Target: arthropod carbonyl reductase [NADPH] 1

Target sequence: MAQRVAVVTGSNKGVGFAIVRALCSKFEGDVFLTARNEERGKAAVEKLKSEGLNPKFHLLDIENTESIKSLAGFLKKEYGGLDVLVNNAAIAYKVNIFIV

Starting binder sequence: SEAARRIAAARRLARALTGQPPRVVVVPLPPRSEEEIAERIVRRVLEELRRRPERGPDEPVVVIPWRLRAQ

This is the structural model for those sequences.
């Protein structure tokens, strides 16, 4: 029985960080804070731990294919997949709104 | 367009991470604060998880925050 897992891209600061905080409070599963910089990402995790939350960290640079493959392998091995992806690092600007 | 390109990039990332075609949800936000934006996004994530049909193999919910801007 696999643990549920959520990943938020670009989440060491700003809106992404707030999303991780909110997910940690409400999502039943592991929540991954990700960043392209390990030091900043781990500092963000420690901030949330000081608030009584328990996010996890994984390095992710969405512009780097090997970084993406590393996370994919980790998720497959440890969780068998991924339940939620919040792609915050590529926030879209308004052009037209449509349902996929 | 820039929006279409970002949606395509999110689809590529989700597929690269899971090996599965994603169920993509775009969340249009008239943002005020980062906390308000985050709460709206998480509410939609939890709503989509509840609405999923009986679960089969992993099929991720992919959320793309969509900030409405004048530029």
């Amino acid at each position: 029985m696999a643990q549920r897992v959520a990943v938020v891209t670009g989440s060491n600061k700003g809106v992404g960080f707030a999303i991780v905080r909110a997910l940690c409070s409400k999502f039943e599963g592991d929540v991954f804070l990700t960043a392209r910089n390990e030091e900043r990402g781990k500092a963000a995790v420690e901030k949330l731990k000081s608030e009584g939350l328990n996010p996890k960290f994984h390095l992710l640079d969405i512009e780097n294919t090997e970084s993406i493959k590393s996370l994919a392998g980790f998720l497959k091995k440890e969780y068998g997949g991924l339940d939620v992806l919040v792609n915050n690092a590529a926030i879209a600007y308004k052009v037209n709104i449509f349902i996929v | 367009s820039e929006a279409a390109r970002r949606i395509a990039a999110a689809r590529r990332l989700a597929r690269a991470l899971t090996g599965q075609p994603p169920r993509v949800v775009v969340v249009p936000l008239p943002p005020r604060s980062e906390e308000e934006i985050a709460e709206r996004i998480v509410r939609r994530v939890l709503e989509e998880l509840r609405r999923r049909p009986e679960r089969g193999p992993d099929e991720p919910v992919v959320v793309i925050p969509w900030r409405l801007r004048a530029q």

All structures and binding effects described here are predicted by computation, not measured.

## Design 1

What do P60I and W66F do to the starting binder?

Prediction: Binding is essentially unchanged, and the starting binder remains the reference. Loop residue I60 keeps proline's contact with target L82 but loses D83. On the second strand, the smaller F66 gives up tryptophan's packing against target K94. Binder I37 also leaves target V15, so these contacts appear dispensable here.

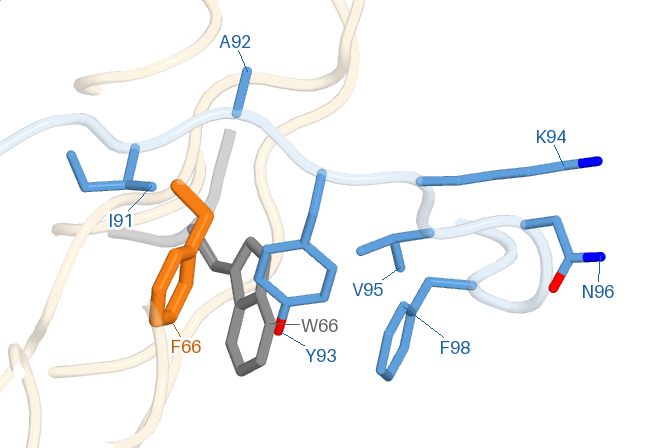
W66F near target A92, Y93 and K94, with the old side chain gray, the new one orange and target residues blue. Dashes in these pictures mark polar contacts in a single prediction; the text counts only contacts that most of the models share.

## Design 2

How does the binder fare with E54W and V61I?

Prediction: The modelled interface improves, and this design becomes the reference. Loop residue E54 had no steady contact, whereas W54 packs against target R4, a plausible pairing of an aromatic ring with arginine. I61 preserves the second strand's backbone hydrogen bonds to target D83 and L85. Either substitution could supply the gain.

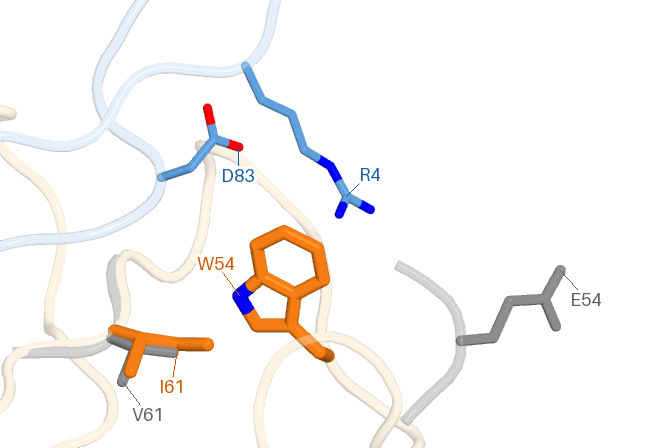
E54W and V61I with target R4 and D83.

## Design 3

What follows from V62I and V63T in the second strand?

Prediction: Affinity is much lower, and the binder shifts position. V62 packed against target L85, while V63 hydrogen-bonded through its backbone to target L85 and N87 and packed on V86. Both replacements only graze L85. Extra bulk at 62 or a polar hydroxyl at 63 may disrupt the strand pairing.

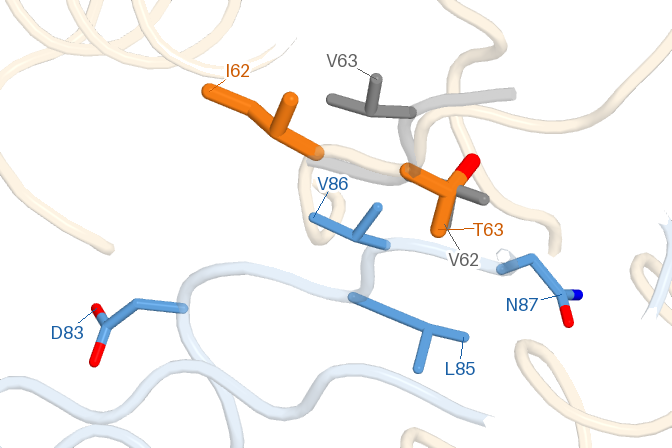
V62I and V63T beside target D83, L85, V86 and N87.

## Design 4

What happens when A10L accompanies I61V?

Prediction: The design scores below the reference. In the first helix, L10 retains alanine's contact with target N87 and adds A90, while V61 keeps the backbone hydrogen bonds. The pose moves, perhaps to accommodate leucine, but reversing the earlier V61I could also be costly.

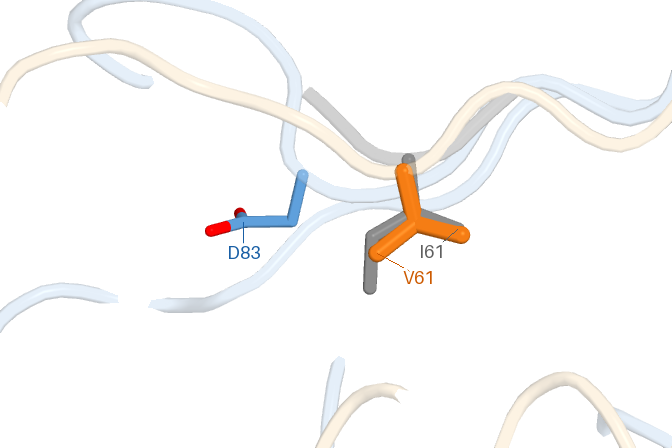
I61V beside target D83.

## Design 5

How do A14N and L17D affect the first helix?

Prediction: They weaken binding and shift the pose. L17 lay against target I68, L71, A72, L82 and L85, and A14 brushed L85. Neither replacement holds a steady contact, and binder A10 and T18 lose theirs too. This hydrophobic patch probably offers little to repay stripping water from polar groups, especially a charged aspartate.

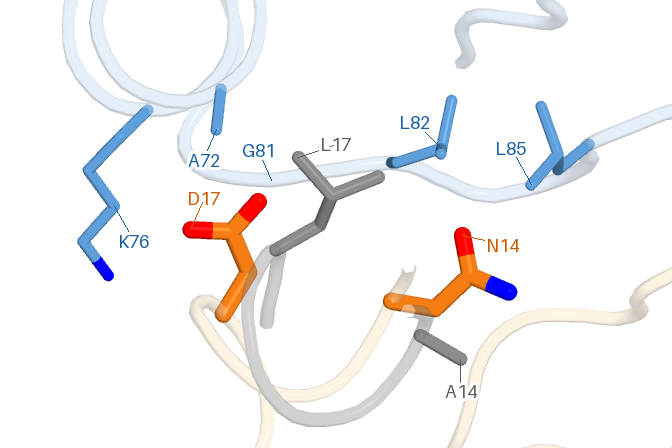
L17D and A14N, with the old binder laid onto the new pose, near target A72, L82 and L85.

## Design 6

What comes of phenylalanine at two sites, L17F and W54F?

Prediction: The modelled interface deteriorates. F17 keeps leucine's partners and also reaches target L60 and L75, but F54 loses the packing on target R4, and binder A10 leaves target N87. The smaller ring at 54 may be responsible, or the larger side chain at 17 may displace its helix.

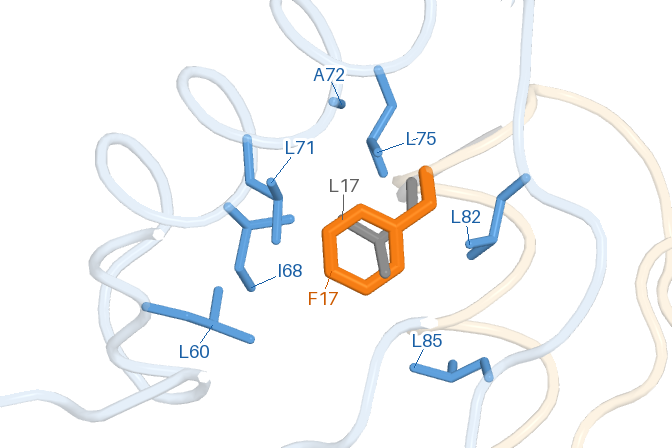
L17F among target L60, I68, L71, A72, L75, L82 and L85.

## Design 7

What is the effect of A10G and A38L, one in each helix?

Prediction: Affinity is lower. G10 only skims target L85 and N87, where alanine packed on N87, and glycine generally destabilizes helices. L38 meets the same target A18 and I19 as alanine did, so its bulk finds no new partner. Binder L17 and L49 gain contacts and E34 loses one, which leaves the cause uncertain.

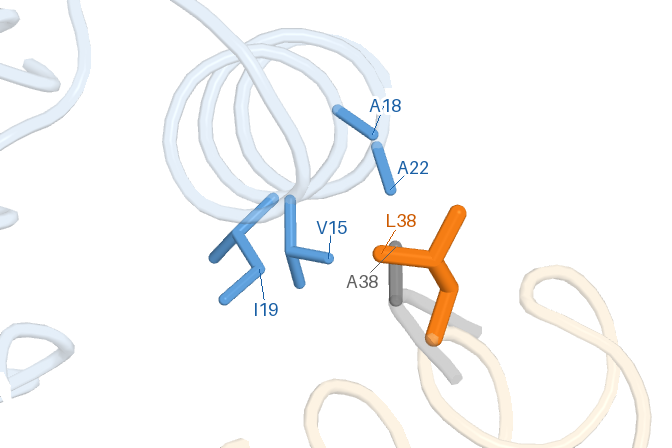
A38L facing target V15, A18, I19 and A22.

## Design 8

Where do A3P and R67L leave the binder?

Prediction: It scores above the reference and replaces it. On the second strand, R67 barely reached target V15, whereas L67 packs against target I91, a natural hydrophobic partner. Position 3, early in the first helix, has no steady contact before or after. Leucine offers the more visible explanation, though proline could contribute indirectly.

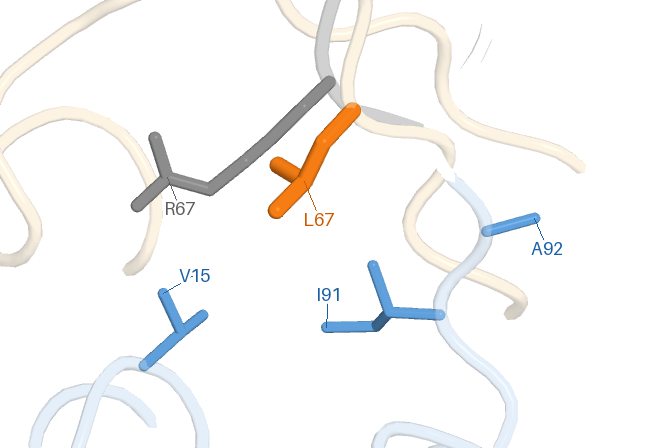
R67L near target V15, I91 and A92.

## Design 9

What do W66F and R69E do near the binder's C-terminus?

Prediction: The pair weakens binding sharply. W66 lightly touched target A92 and K94, and loop residue R69 packed on K94; neither replacement makes a steady contact. Binder P65 also loses target V86, and L67 loses I91, suggesting that the whole tail loosens. W66F was tolerated in design 1, so the combination or the changed background may matter.

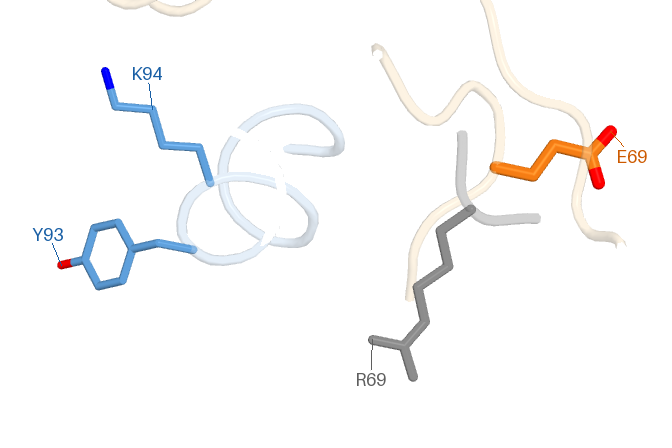
R69E beside target Y93 and K94.

## Design 10

How does the first helix respond to R6I and T18S?

Prediction: Affinity is higher, and this design is the new reference. R6 hydrogen-bonded to the backbone of target A90 and I91 and packed on A90 and A92, yet I6 has no steady contact. S18 keeps threonine's contact with target L82. Binder L13 gains target I62, so the helix may settle more snugly, but the contacts at the substituted sites do not explain the gain.

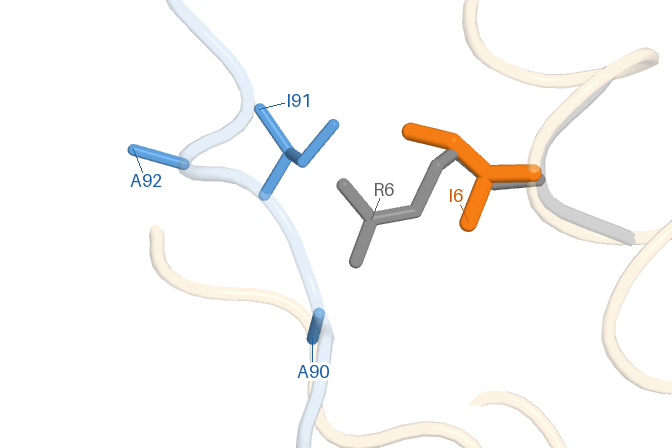
R6I near target A90, I91 and A92.

## Design 11

What happens with P28R and E34D?

Prediction: The design scores level with the reference, which stays. Position 28, on the first strand, has no steady target contact with either side chain. In the second helix, D34 packs on target G14 and V15 as glutamate did, so a shorter acid seems sufficient.

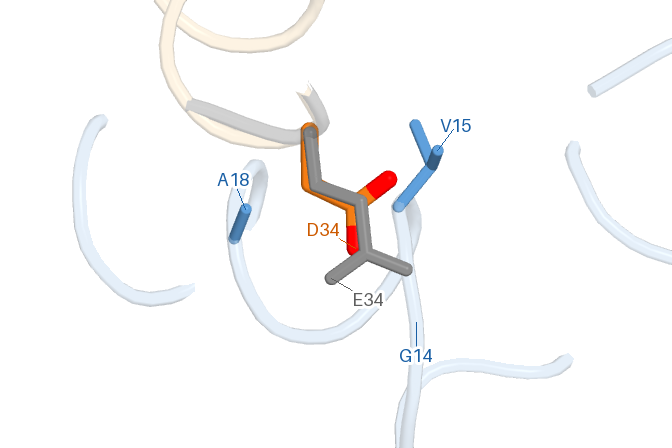
E34D beside target G14, V15 and A18.

## Design 12

What if P28R is paired with R69E?

Prediction: Affinity holds steady, and neither substitution is kept. R28 again finds no partner, while E69 retains arginine's packing on target K94. Reversing this charge is therefore tolerable here, which suggests that the loss in design 9 depended on its context.

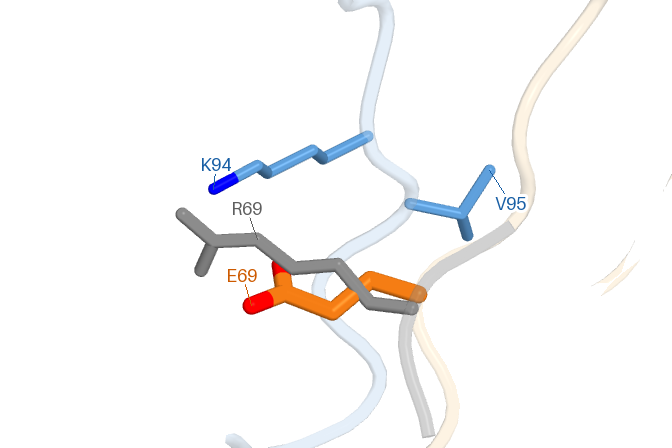
R69E with target K94 and V95.

## Design 13

How does E34D combine with A70P?

Prediction: The modelled interface is about as good as before, so the reference stands. D34 keeps target V15 but loses G14, and tail position 70 makes no steady contact as alanine or proline. Target V86 loses packing from binder V63 and gains it from I41, possibly an even trade.

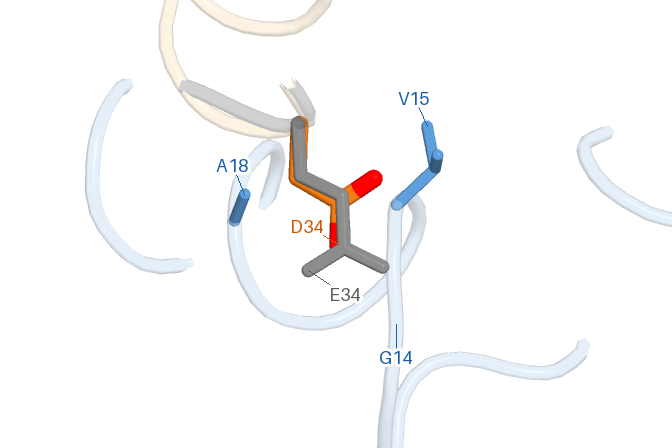
E34D near target G14, V15 and A18.

## Design 14

What do P28R and R32G contribute?

Prediction: Binding hardly changes, and both are set aside. R28 now just brushes target I97, while loop position 32 has no steady contact before or after. Binder I37 loses target V15 without evident cost, as in design 1.

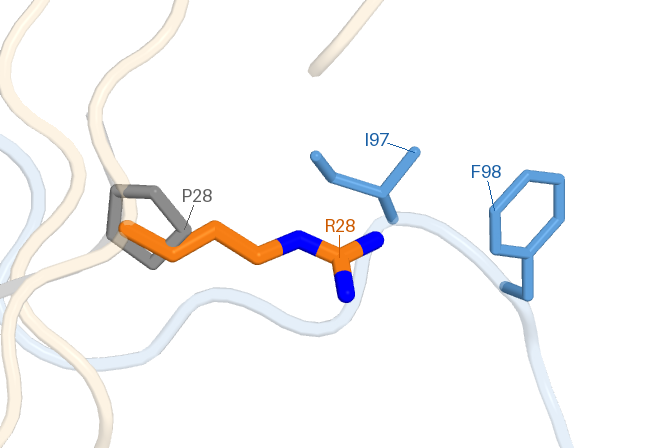
P28R near target I97 and F98.

## Design 15

What is the result of E34A with P65M?

Prediction: The design scores far below the reference. A34 keeps target V15 but loses G14, a loss tolerated in design 13. P65 packed on target V86 and N88; M65 leaves V86, keeps N88 and reaches V15, I19 and I91. Despite that wider reach, flexible methionine may sacrifice the backbone shape that proline imposes. Removing the acid at 34 could also matter.

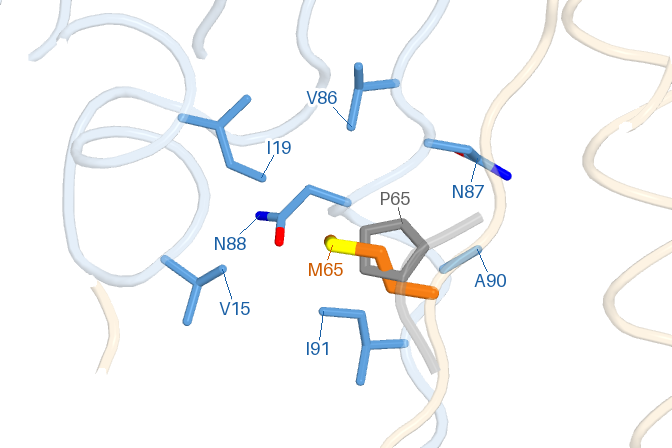
P65M among target V15, I19, V86, N88 and I91.

## Design 16

How do L46F and P60E affect the fit?

Prediction: The modelled interface deteriorates severely, and the pose shifts. In the second helix, F46 extends leucine's contact with target K26 to L23 and F27, while binder V42 loses K26. E60, like proline, lies only loosely against target L82 and D83. An acid near D83 could be repelled, or the ring could wedge the helix aside.

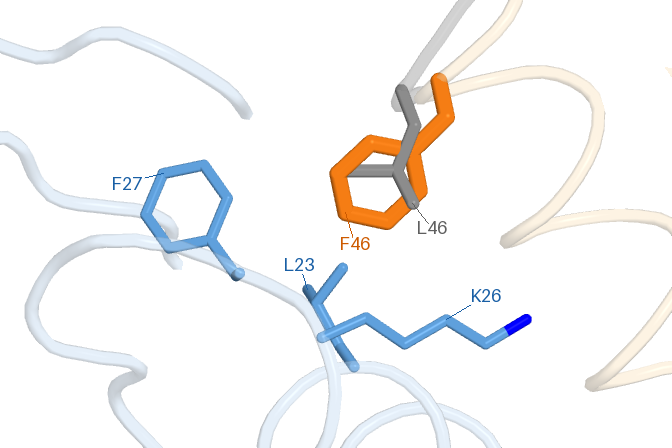
L46F against target L23, K26 and F27.

## Design 17

What changes with I37H and L46Y in the second helix?

Prediction: Affinity is about the same, and the reference is retained. H37 only grazes target V15, where isoleucine packed, and Y46 loses leucine's contact with target K26. Binder I41 gains target V86. Neither old contact seems essential, and an aromatic residue at 46 need not be harmful.

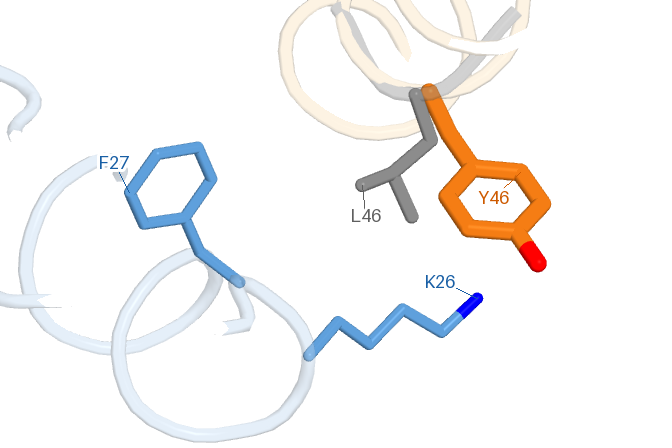
L46Y near target K26 and F27.

## Design 18

How does the binder respond to L17V and I61V?

Prediction: Binding is much weaker. V17 keeps target A72 and L82 but trades L71 and L85 for L75 and G81, while V61 retains its backbone hydrogen bonds. Binder L13 and S18 lose target I62 and L82, respectively. New contacts elsewhere, including a salt bridge from binder R5 to target E63, do not compensate. Shorter valine may seat the first helix poorly, though I61V also featured in the weaker design 4.

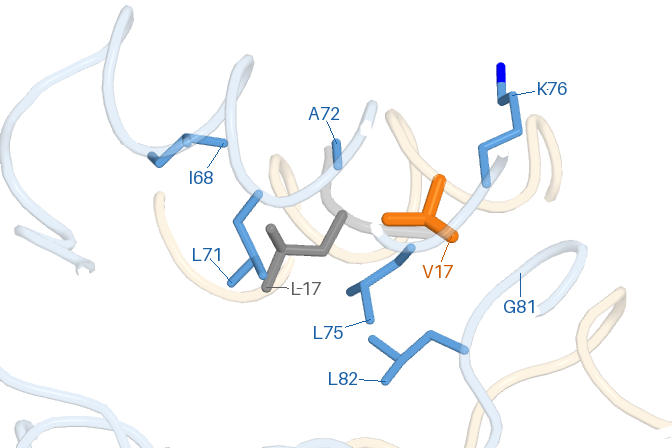
L17V among target I68, L71, A72, L75, G81 and L82.

## What the target wants

The best binder is design 10, which carries A3P, R6I, T18S, E54W, V61I and R67L. It has a confidently modelled interface and is predicted to bind far better than the start.

Final sequence: SEPARIIAAARRLARALSGQPPRVVVVPLPPRSEEEIAERIVRRVLEELRRRPWRGPDEPIVVIPWLLRAQ

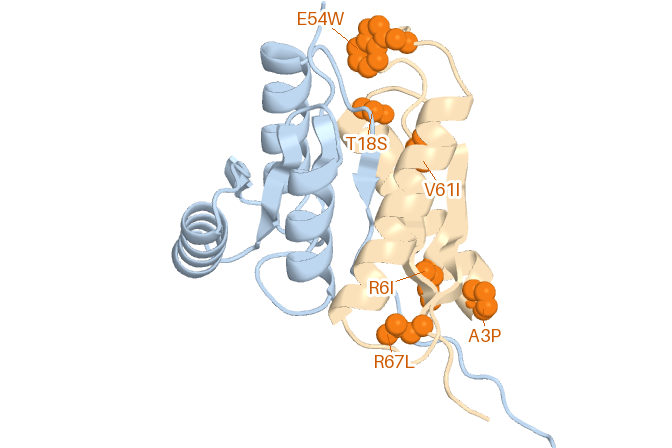
The final complex, with the target pale blue, the binder pale orange and side chains that differ from the start as orange spheres.

The predictions favor a binder strand paired with the target's, flanked by hydrophobic helix faces. Because substitutions came in pairs, individual preferences are inferences.

On the strand, binder I61 and V63 hydrogen-bond to the backbone of target D83, L85 and N87. The favored side chains are isoleucine at 61, valine at 62 and 63, and proline at 65. Nearby, tryptophan at 54 covers target R4. Leucine at 67 accompanied a predicted gain, although its I91 contact does not persist in the final model.

The first helix favors alanine at 10 and leucine at 17, which joins binder L13 on the target's hydrophobic patch around I68, L71, L82 and L85. The second helix keeps A38 small and lays nonpolar I41, V42, V45 and L49 against target I19, L23, F27 and V84, with binder E39 forming a salt bridge to target K26.

Binder positions 28, 32, 37 and 70 appear tolerant, as does either acid at 34. The predictions argue against polar residues in the hydrophobic core, resizing 10 or 17, disturbing the paired strand, and adding bulk simply to touch more of the target.